The target is a DUF6630 family protein from Enterovibrio norvegicus.

Target sequence: MDYIIKISKILLNEKFENFQSCLMLLTEKPEEYEAEGLSDKYDFSPDDIDEEYVAEEFFEEFCQTENLTLIIDWSGEDDEGQLDYFISSRMNEMGVGNVDLSIVKEWDASVSLSDYAKGEYIVEKFKVLSSYIDSKYLKLVFINNGGDCYMPFIVSVSDFIDLKKIAIEDEDYYIHDIESM

Starting binder sequence: GEAPFSEEFLEELARRSRRAAKSLRELYDADSPAERAKRSRKLRKHIDQQFSPRTPIGRALRRIHDALQ

This is the structural model for those sequences.
Amino acid sequence: MDYIIKISKILLNEKFENFQSCLMLLTEKPEEYEAEGLSDKYDFSPDDIDEEYVAEEFFEEFCQTENLTLIIDWSGEDDEGQLDYFISSRMNEMGVGNVDLSIVKEWDASVSLSDYAKGEYIVEKFKVLSSYIDSKYLKLVFINNGGDCYMPFIVSVSDFIDLKKIAIEDEDYYIHDIESM
Amino acid sequence: GEAPFSEEFLEELARRSRRAAKSLRELYDADSPAERAKRSRKLRKHIDQQFSPRTPIGRALRRIHDALQ
Repeated sequence: MDYIIKISKILLNEKFENFQSCLMLLTEKPEEYEAEGLSDKYDFSPDDIDEEYVAEEFFEEFCQTENLTLIIDWSGEDDEGQLDYFISSRMNEMGVGNVDLSIVKEWDASVSLSDYAKGEYIVEKFKVLSSYIDSKYLKLVFINNGGDCYMPFIVSVSDFIDLKKIAIEDEDYYIHDIESM
Repeated sequence: GEAPFSEEFLEELARRSRRAAKSLRELYDADSPAERAKRSRKLRKHIDQQFSPRTPIGRALRRIHDALQ
């Protein structure tokens, strides 16, 4: 819980107060949470509460709803172009004008899926994306939630430095970078 | 009936994701149709968001979830 609050404060920036308000309603005033339509909005109802993990679980739904992350399958994108679109949109929202992923698309066109063991293609794609993101003075980070799918986030360099200072408390829930992949 | 998973599997799952392992246990232990339905949706959420249908653990969890319906 303390770890999840520390990283969410950094990852959410101006959205953090809204996240905390919604989490408070969910756990303390569930009827008000429902009346405001938040169960449908975040795909998370009071019936979904696990008291032990509600902060992490709601954070993940909140981030997906706010387009701060998405779920990428271990074997690659479920929908063609979904990762490229996500990265482009996030970089644009963070102030990078004219996001141009042509280098990533040229790489993608230059490789064959048969050249990769299962699961290796998407990791290599994240590395190519990370190089481009770095070139725009941003950083790619991930939440490890104990699964085998990917939850990428794009952060500023200063936020990346701050995230690295937060001690990992659990083996099955933490922020990591591309170098740890 | 007999559980569609071993305690060894549950321990392996818990080493990766304590919350997924807890969700599986809670579904197995559900003692009413309404509670089972809620816990089934909860486990399905973990499966869809955390585990690929193309990995051994993701396939096993989906098979187990199906068997617990």

Every structure and binding outcome described here comes from computational prediction, not from measurement.

Trial 1 makes the mutation K42→R in the binder's third helix and is predicted to boost binding. The lysine hydrogen-bonds to the backbone of target D48 and forms a salt bridge with target E57. In this model the arginine simply lies against D48, while binder H46 gains contact with E57. Arginine's broad, charged tip suits an acidic surface, but the contacts do not clearly explain the gain. This variant becomes the template, the best design so far and the basis for further mutations.

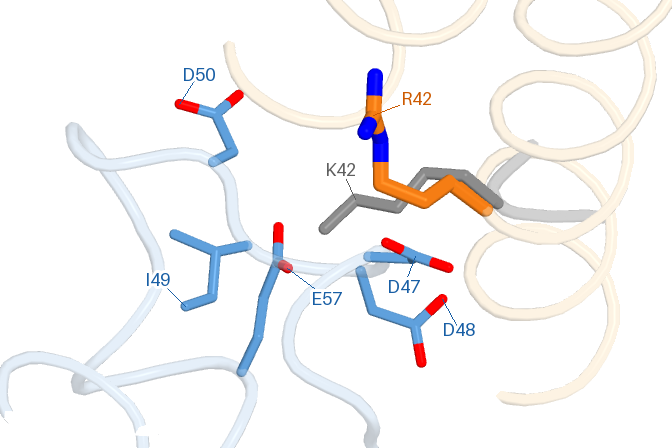
K42→R near target D48, D50 and E57, with the old side chain gray, the new one orange and target residues blue. Dashes in these pictures mark polar contacts in a single prediction; the text counts only contacts that most of the models share.

Trial 2 tests F51→Y in the loop after the third helix, and predicted binding is much weaker. Both rings rest on target G147, and the added hydroxyl hydrogen-bonds to the backbone of G146. Elsewhere, some polar contacts form, but binder R19, K45 and H46 lose links to target E56, D48 and E57, respectively. The new hydrogen bond may come at the price of a shifted fit.

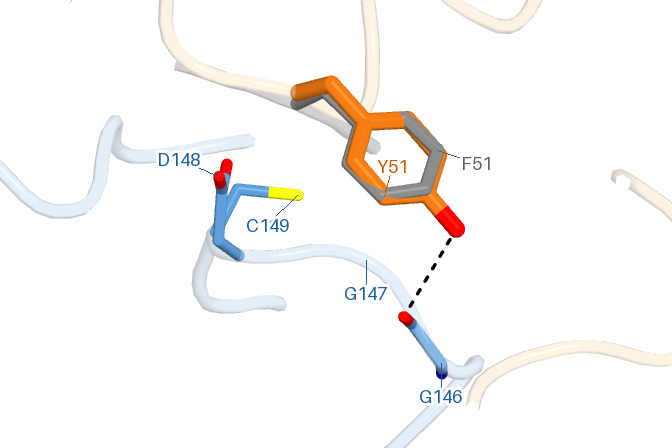
F51→Y beside target G146, G147 and D148.

Trial 3 combines R41→W in the third helix with S52→K in the following loop, and ranks far worse. In the template, R41 forms salt bridges with target D43 and D48, while S52 hydrogen-bonds to target D73 and, through its backbone, to D148. The variant cannot be placed reliably on the target. Lost charge pairing or crowding by the lysine could be responsible.

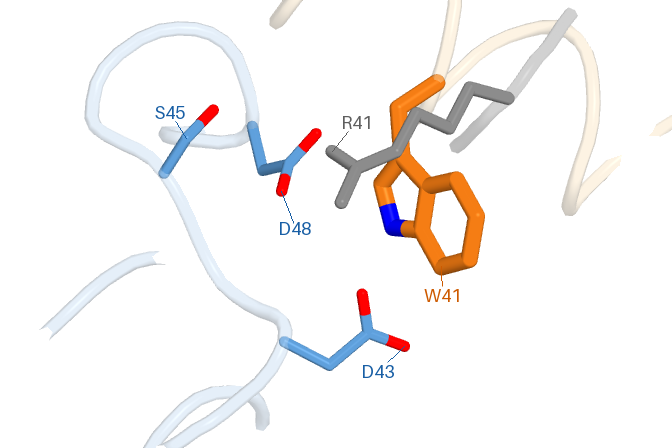
R41→W, overlaid on the template's pose, near target D43, S45 and D48.

In trial 4, R16→N in the first helix is predicted to diminish binding sharply. The arginine only grazes target G146, D148 and D172, and the asparagine still brushes G146 and D172. Such faint contacts explain little, though a positive charge near these aspartates may help at a distance.

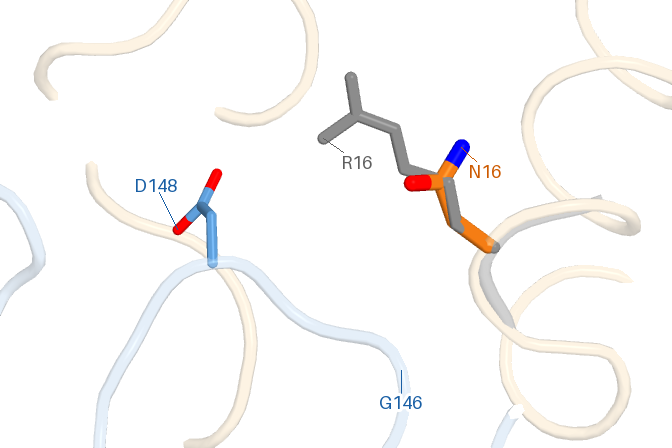
R16→N near target G146 and D148.

Trial 5 pairs R16→V with S52→G, and predicted binding is far weaker. Valine removes the charge at 16, and glycine removes the hydroxyl that reaches target D73 while making the loop more flexible. The model finds no dependable binding arrangement, and the effects of the two mutations cannot be separated.

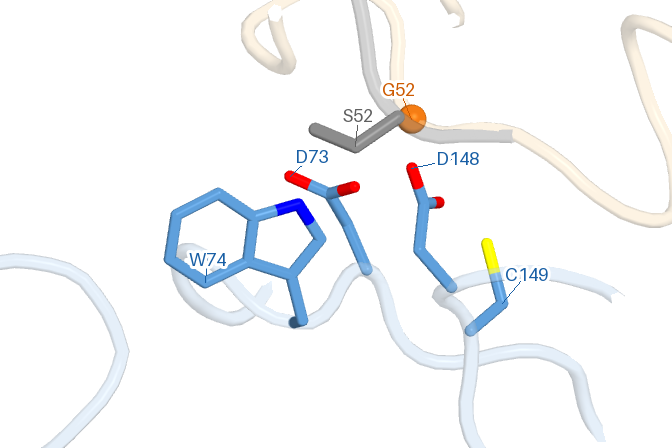
S52→G beside target D73, W74 and D148.

Trial 6, R19→L in the second helix, ranks much worse. The arginine lies against target Y53 and E57 and forms salt bridges with E56 and E60. Leucine offers these glutamates no charge, which may be why the variant's position on the target is uncertain.

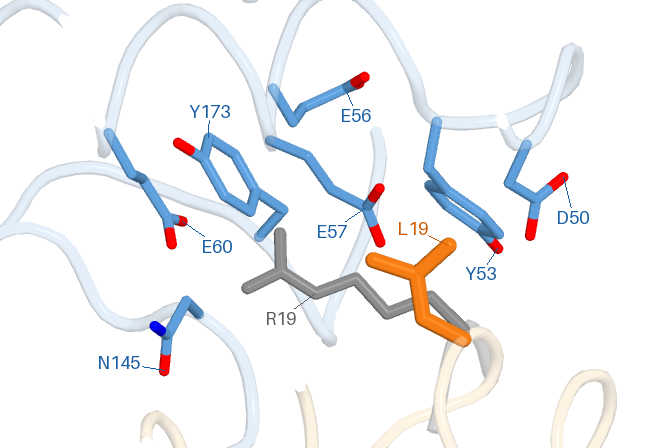
R19→L among target Y53, E56, E57 and E60.

With K22→N in the second helix and S52→N in the loop, trial 7 is predicted to diminish binding greatly. K22 rests against target D50 and Y53 and pairs its charge with D50 and E52. Asparagine is neutral and shorter than that lysine, yet bulkier than the serine beside target D73. No trustworthy complex emerges, and either mutation could be the cause.

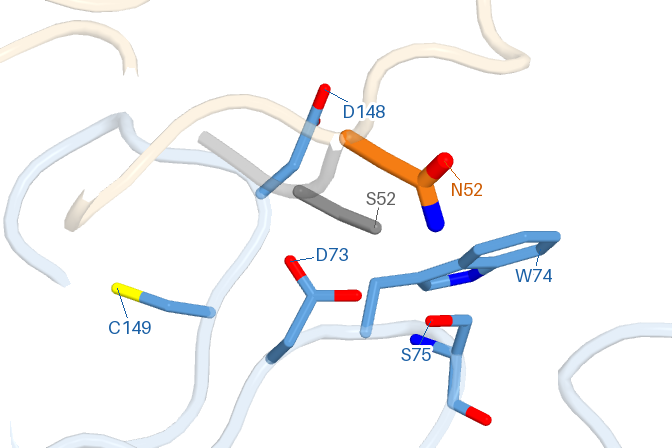
S52→N beside target D73, W74 and D148.

Trial 8 introduces R39→L in the third helix, and predicted binding is essentially unchanged. Neither side chain makes a consistent contact with the target, so this positive charge appears dispensable. The template keeps R39.

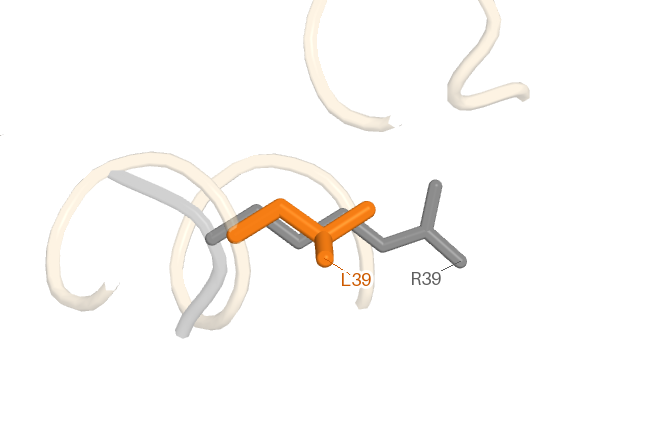
R39→L, with no target residue close enough to draw.

Trial 9 makes S17→L in the loop between the first two helices and ranks far worse. The serine sits against target G146, whereas the leucine variant has no reliable placement. A small residue probably lets this turn approach the target's backbone more closely than a branched, hydrophobic one can.

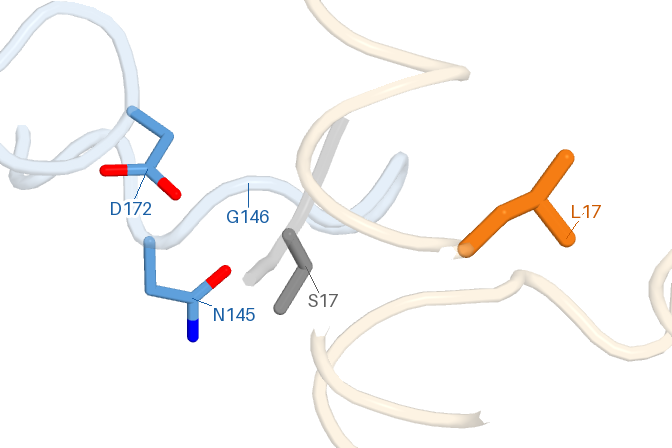
S17→L, overlaid on the template's pose, near target N145, G146 and D172.

For trial 10, R18→A in the second helix, predicted binding is much weaker. The arginine forms salt bridges with target D170 and D172, but alanine keeps only the backbone hydrogen bond to D172. Binder R19, K45 and Q49 also lose contacts. Leaving the aspartates without a polar side chain as partner may unsettle the wider interface.

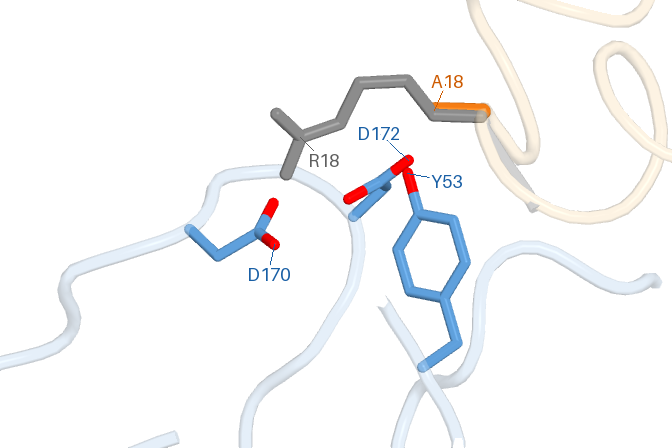
R18→A near target Y53, D170 and D172.

Trial 11 brings together Q49→K in the third helix and T55→S in the following loop, and is predicted to boost binding. At 49, a hydrogen bond to target E61 becomes a salt bridge, and contact with I71 remains. Serine at 55 keeps the threonine's hydrogen bond to target D148 and its contact with W74, though it no longer nestles against D148. Binder S52 now touches W74 too, while H46 loses a hydrogen bond to target E57. The new charge pair is a plausible reason for the gain, but neither mutation is tested alone. Both enter the template, joining R42.

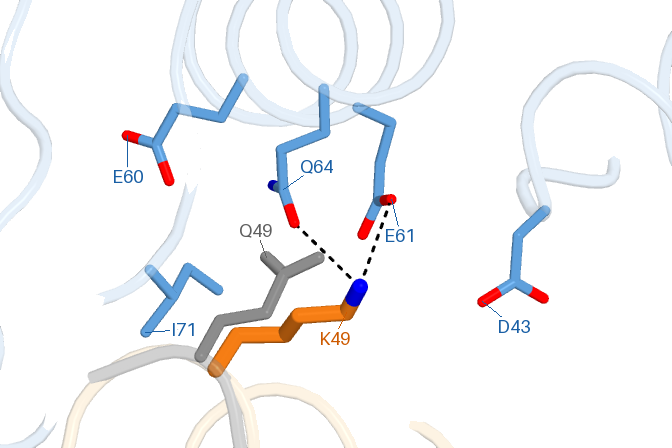
Q49→K near target E60, E61, Q64 and I71.

Trial 12 reverses a loop charge with R54→D and ranks about the same. Salt bridges with target D73 and D78 disappear, and the aspartate sits close to the like charge of D73, although a hydrogen bond to S75 survives. Elsewhere, binder R16 gains a hydrogen bond to the backbone of target G147, and binder K45 loses its salt bridge with E61. The contacts do not explain this tolerance well. The template keeps R54.

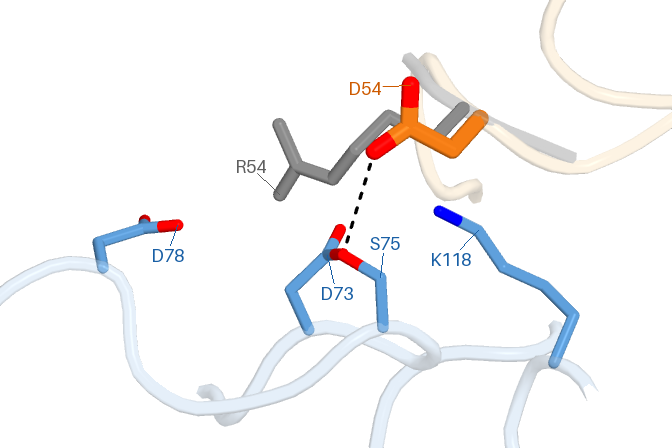
R54→D near target D73, S75 and D78.

In trial 13, R18→S leaves predicted binding about level with the template. The salt bridges with target D170 and D172 go, but serine hydrogen-bonds to Y53 and D172 and retains the backbone bond. Set beside the alanine result, obtained on an earlier template, this suggests that a polar side chain matters more here than charge itself. R18 stays.

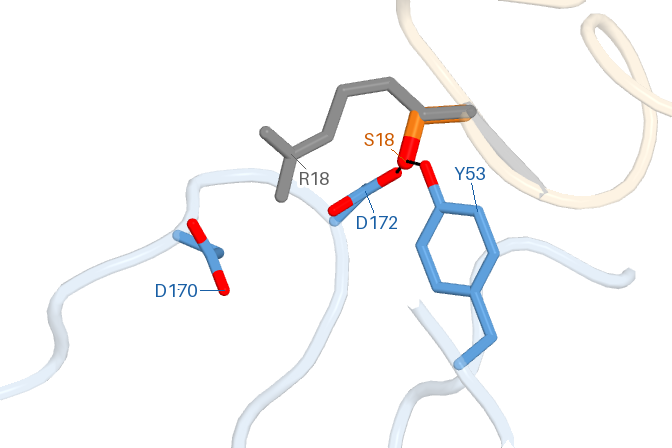
R18→S near target Y53, D170 and D172.

Trial 14 repeats R19→L on the current template, and it is predicted to diminish binding severely. Leucine preserves the contacts with target Y53 and E57 but lacks the salt bridges with E56 and E60. Binder K45 also loses its pairing with target E61, and binder Q50 its backbone hydrogen bond to C149. Nonpolar contact alone seems insufficient at 19.

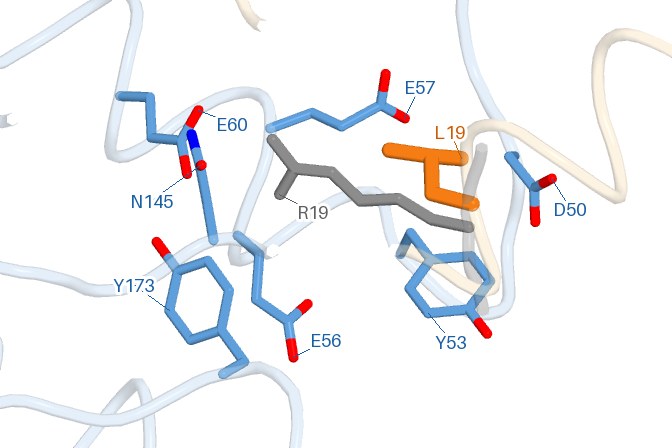
R19→L among target Y53, E56, E57 and E60.

Trial 15 combines R18→M with R19→K and ranks far worse. Methionine, like alanine, retains only the backbone bond to target D172. Lysine lies against target Y53, E56 and E57 and pairs with E56, but loses the salt bridge to E60. Binder K22 also loses its close fit against target D50. Either mutation may contribute, so lysine's suitability at 19 remains open.

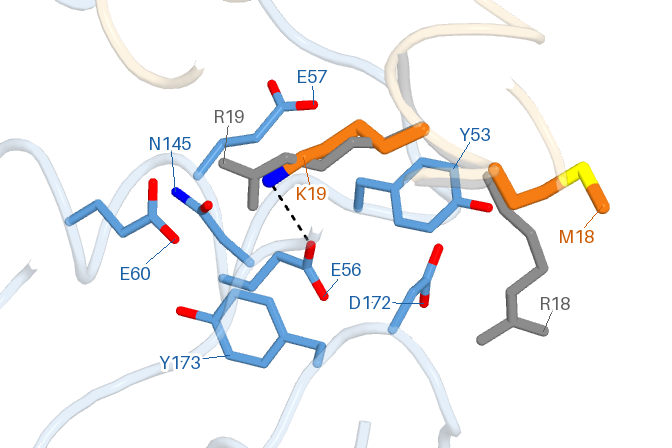
R18→M and R19→K near target Y53, E56, E57, E60 and D172.

The best design is the template from trial 11, carrying K42→R, Q49→K and T55→S. It ranks better than the start, and its interface is predicted with confidence.

Final binder sequence: GEAPFSEEFLEELARRSRRAAKSLRELYDADSPAERAKRSRRLRKHIDKQFSPRSPIGRALRRIHDALQ

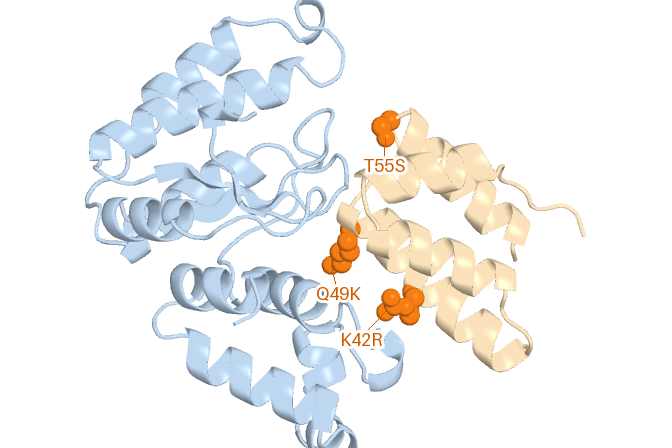
The final complex, with the target pale blue, the binder pale orange and side chains that differ from the start shown as orange spheres.

The predictions favor a binder that meets this acidic target with well-placed positive side chains. On the second helix, that means arginine at 19 for target E56 and E60, with K22 facing D50 and E52. Position 18 accepts arginine or serine, both able to bond to target D172. On the third helix, arginine is preferred to lysine at 42, and in the final model it reaches target D48, D50 and E57. Binder R41 and K45 also pair with target D48, and K45 and K49 with E61, though their individual contributions are untested.

Along the target's loops, the predictions favor a close fit: small S17 against G146, F51 against G147, Q50 bonded backbone to backbone with D148 and C149, and serines at 52 and 55 beside W74. Every variant that replaces S52 fares poorly, but each also carries another mutation. Charge appears optional at 39 and 54. The changes to avoid are leucine at 17 or 19, a nonpolar side chain at 18, tyrosine at 51 and loss of the arginine at 16, even though it makes little direct contact.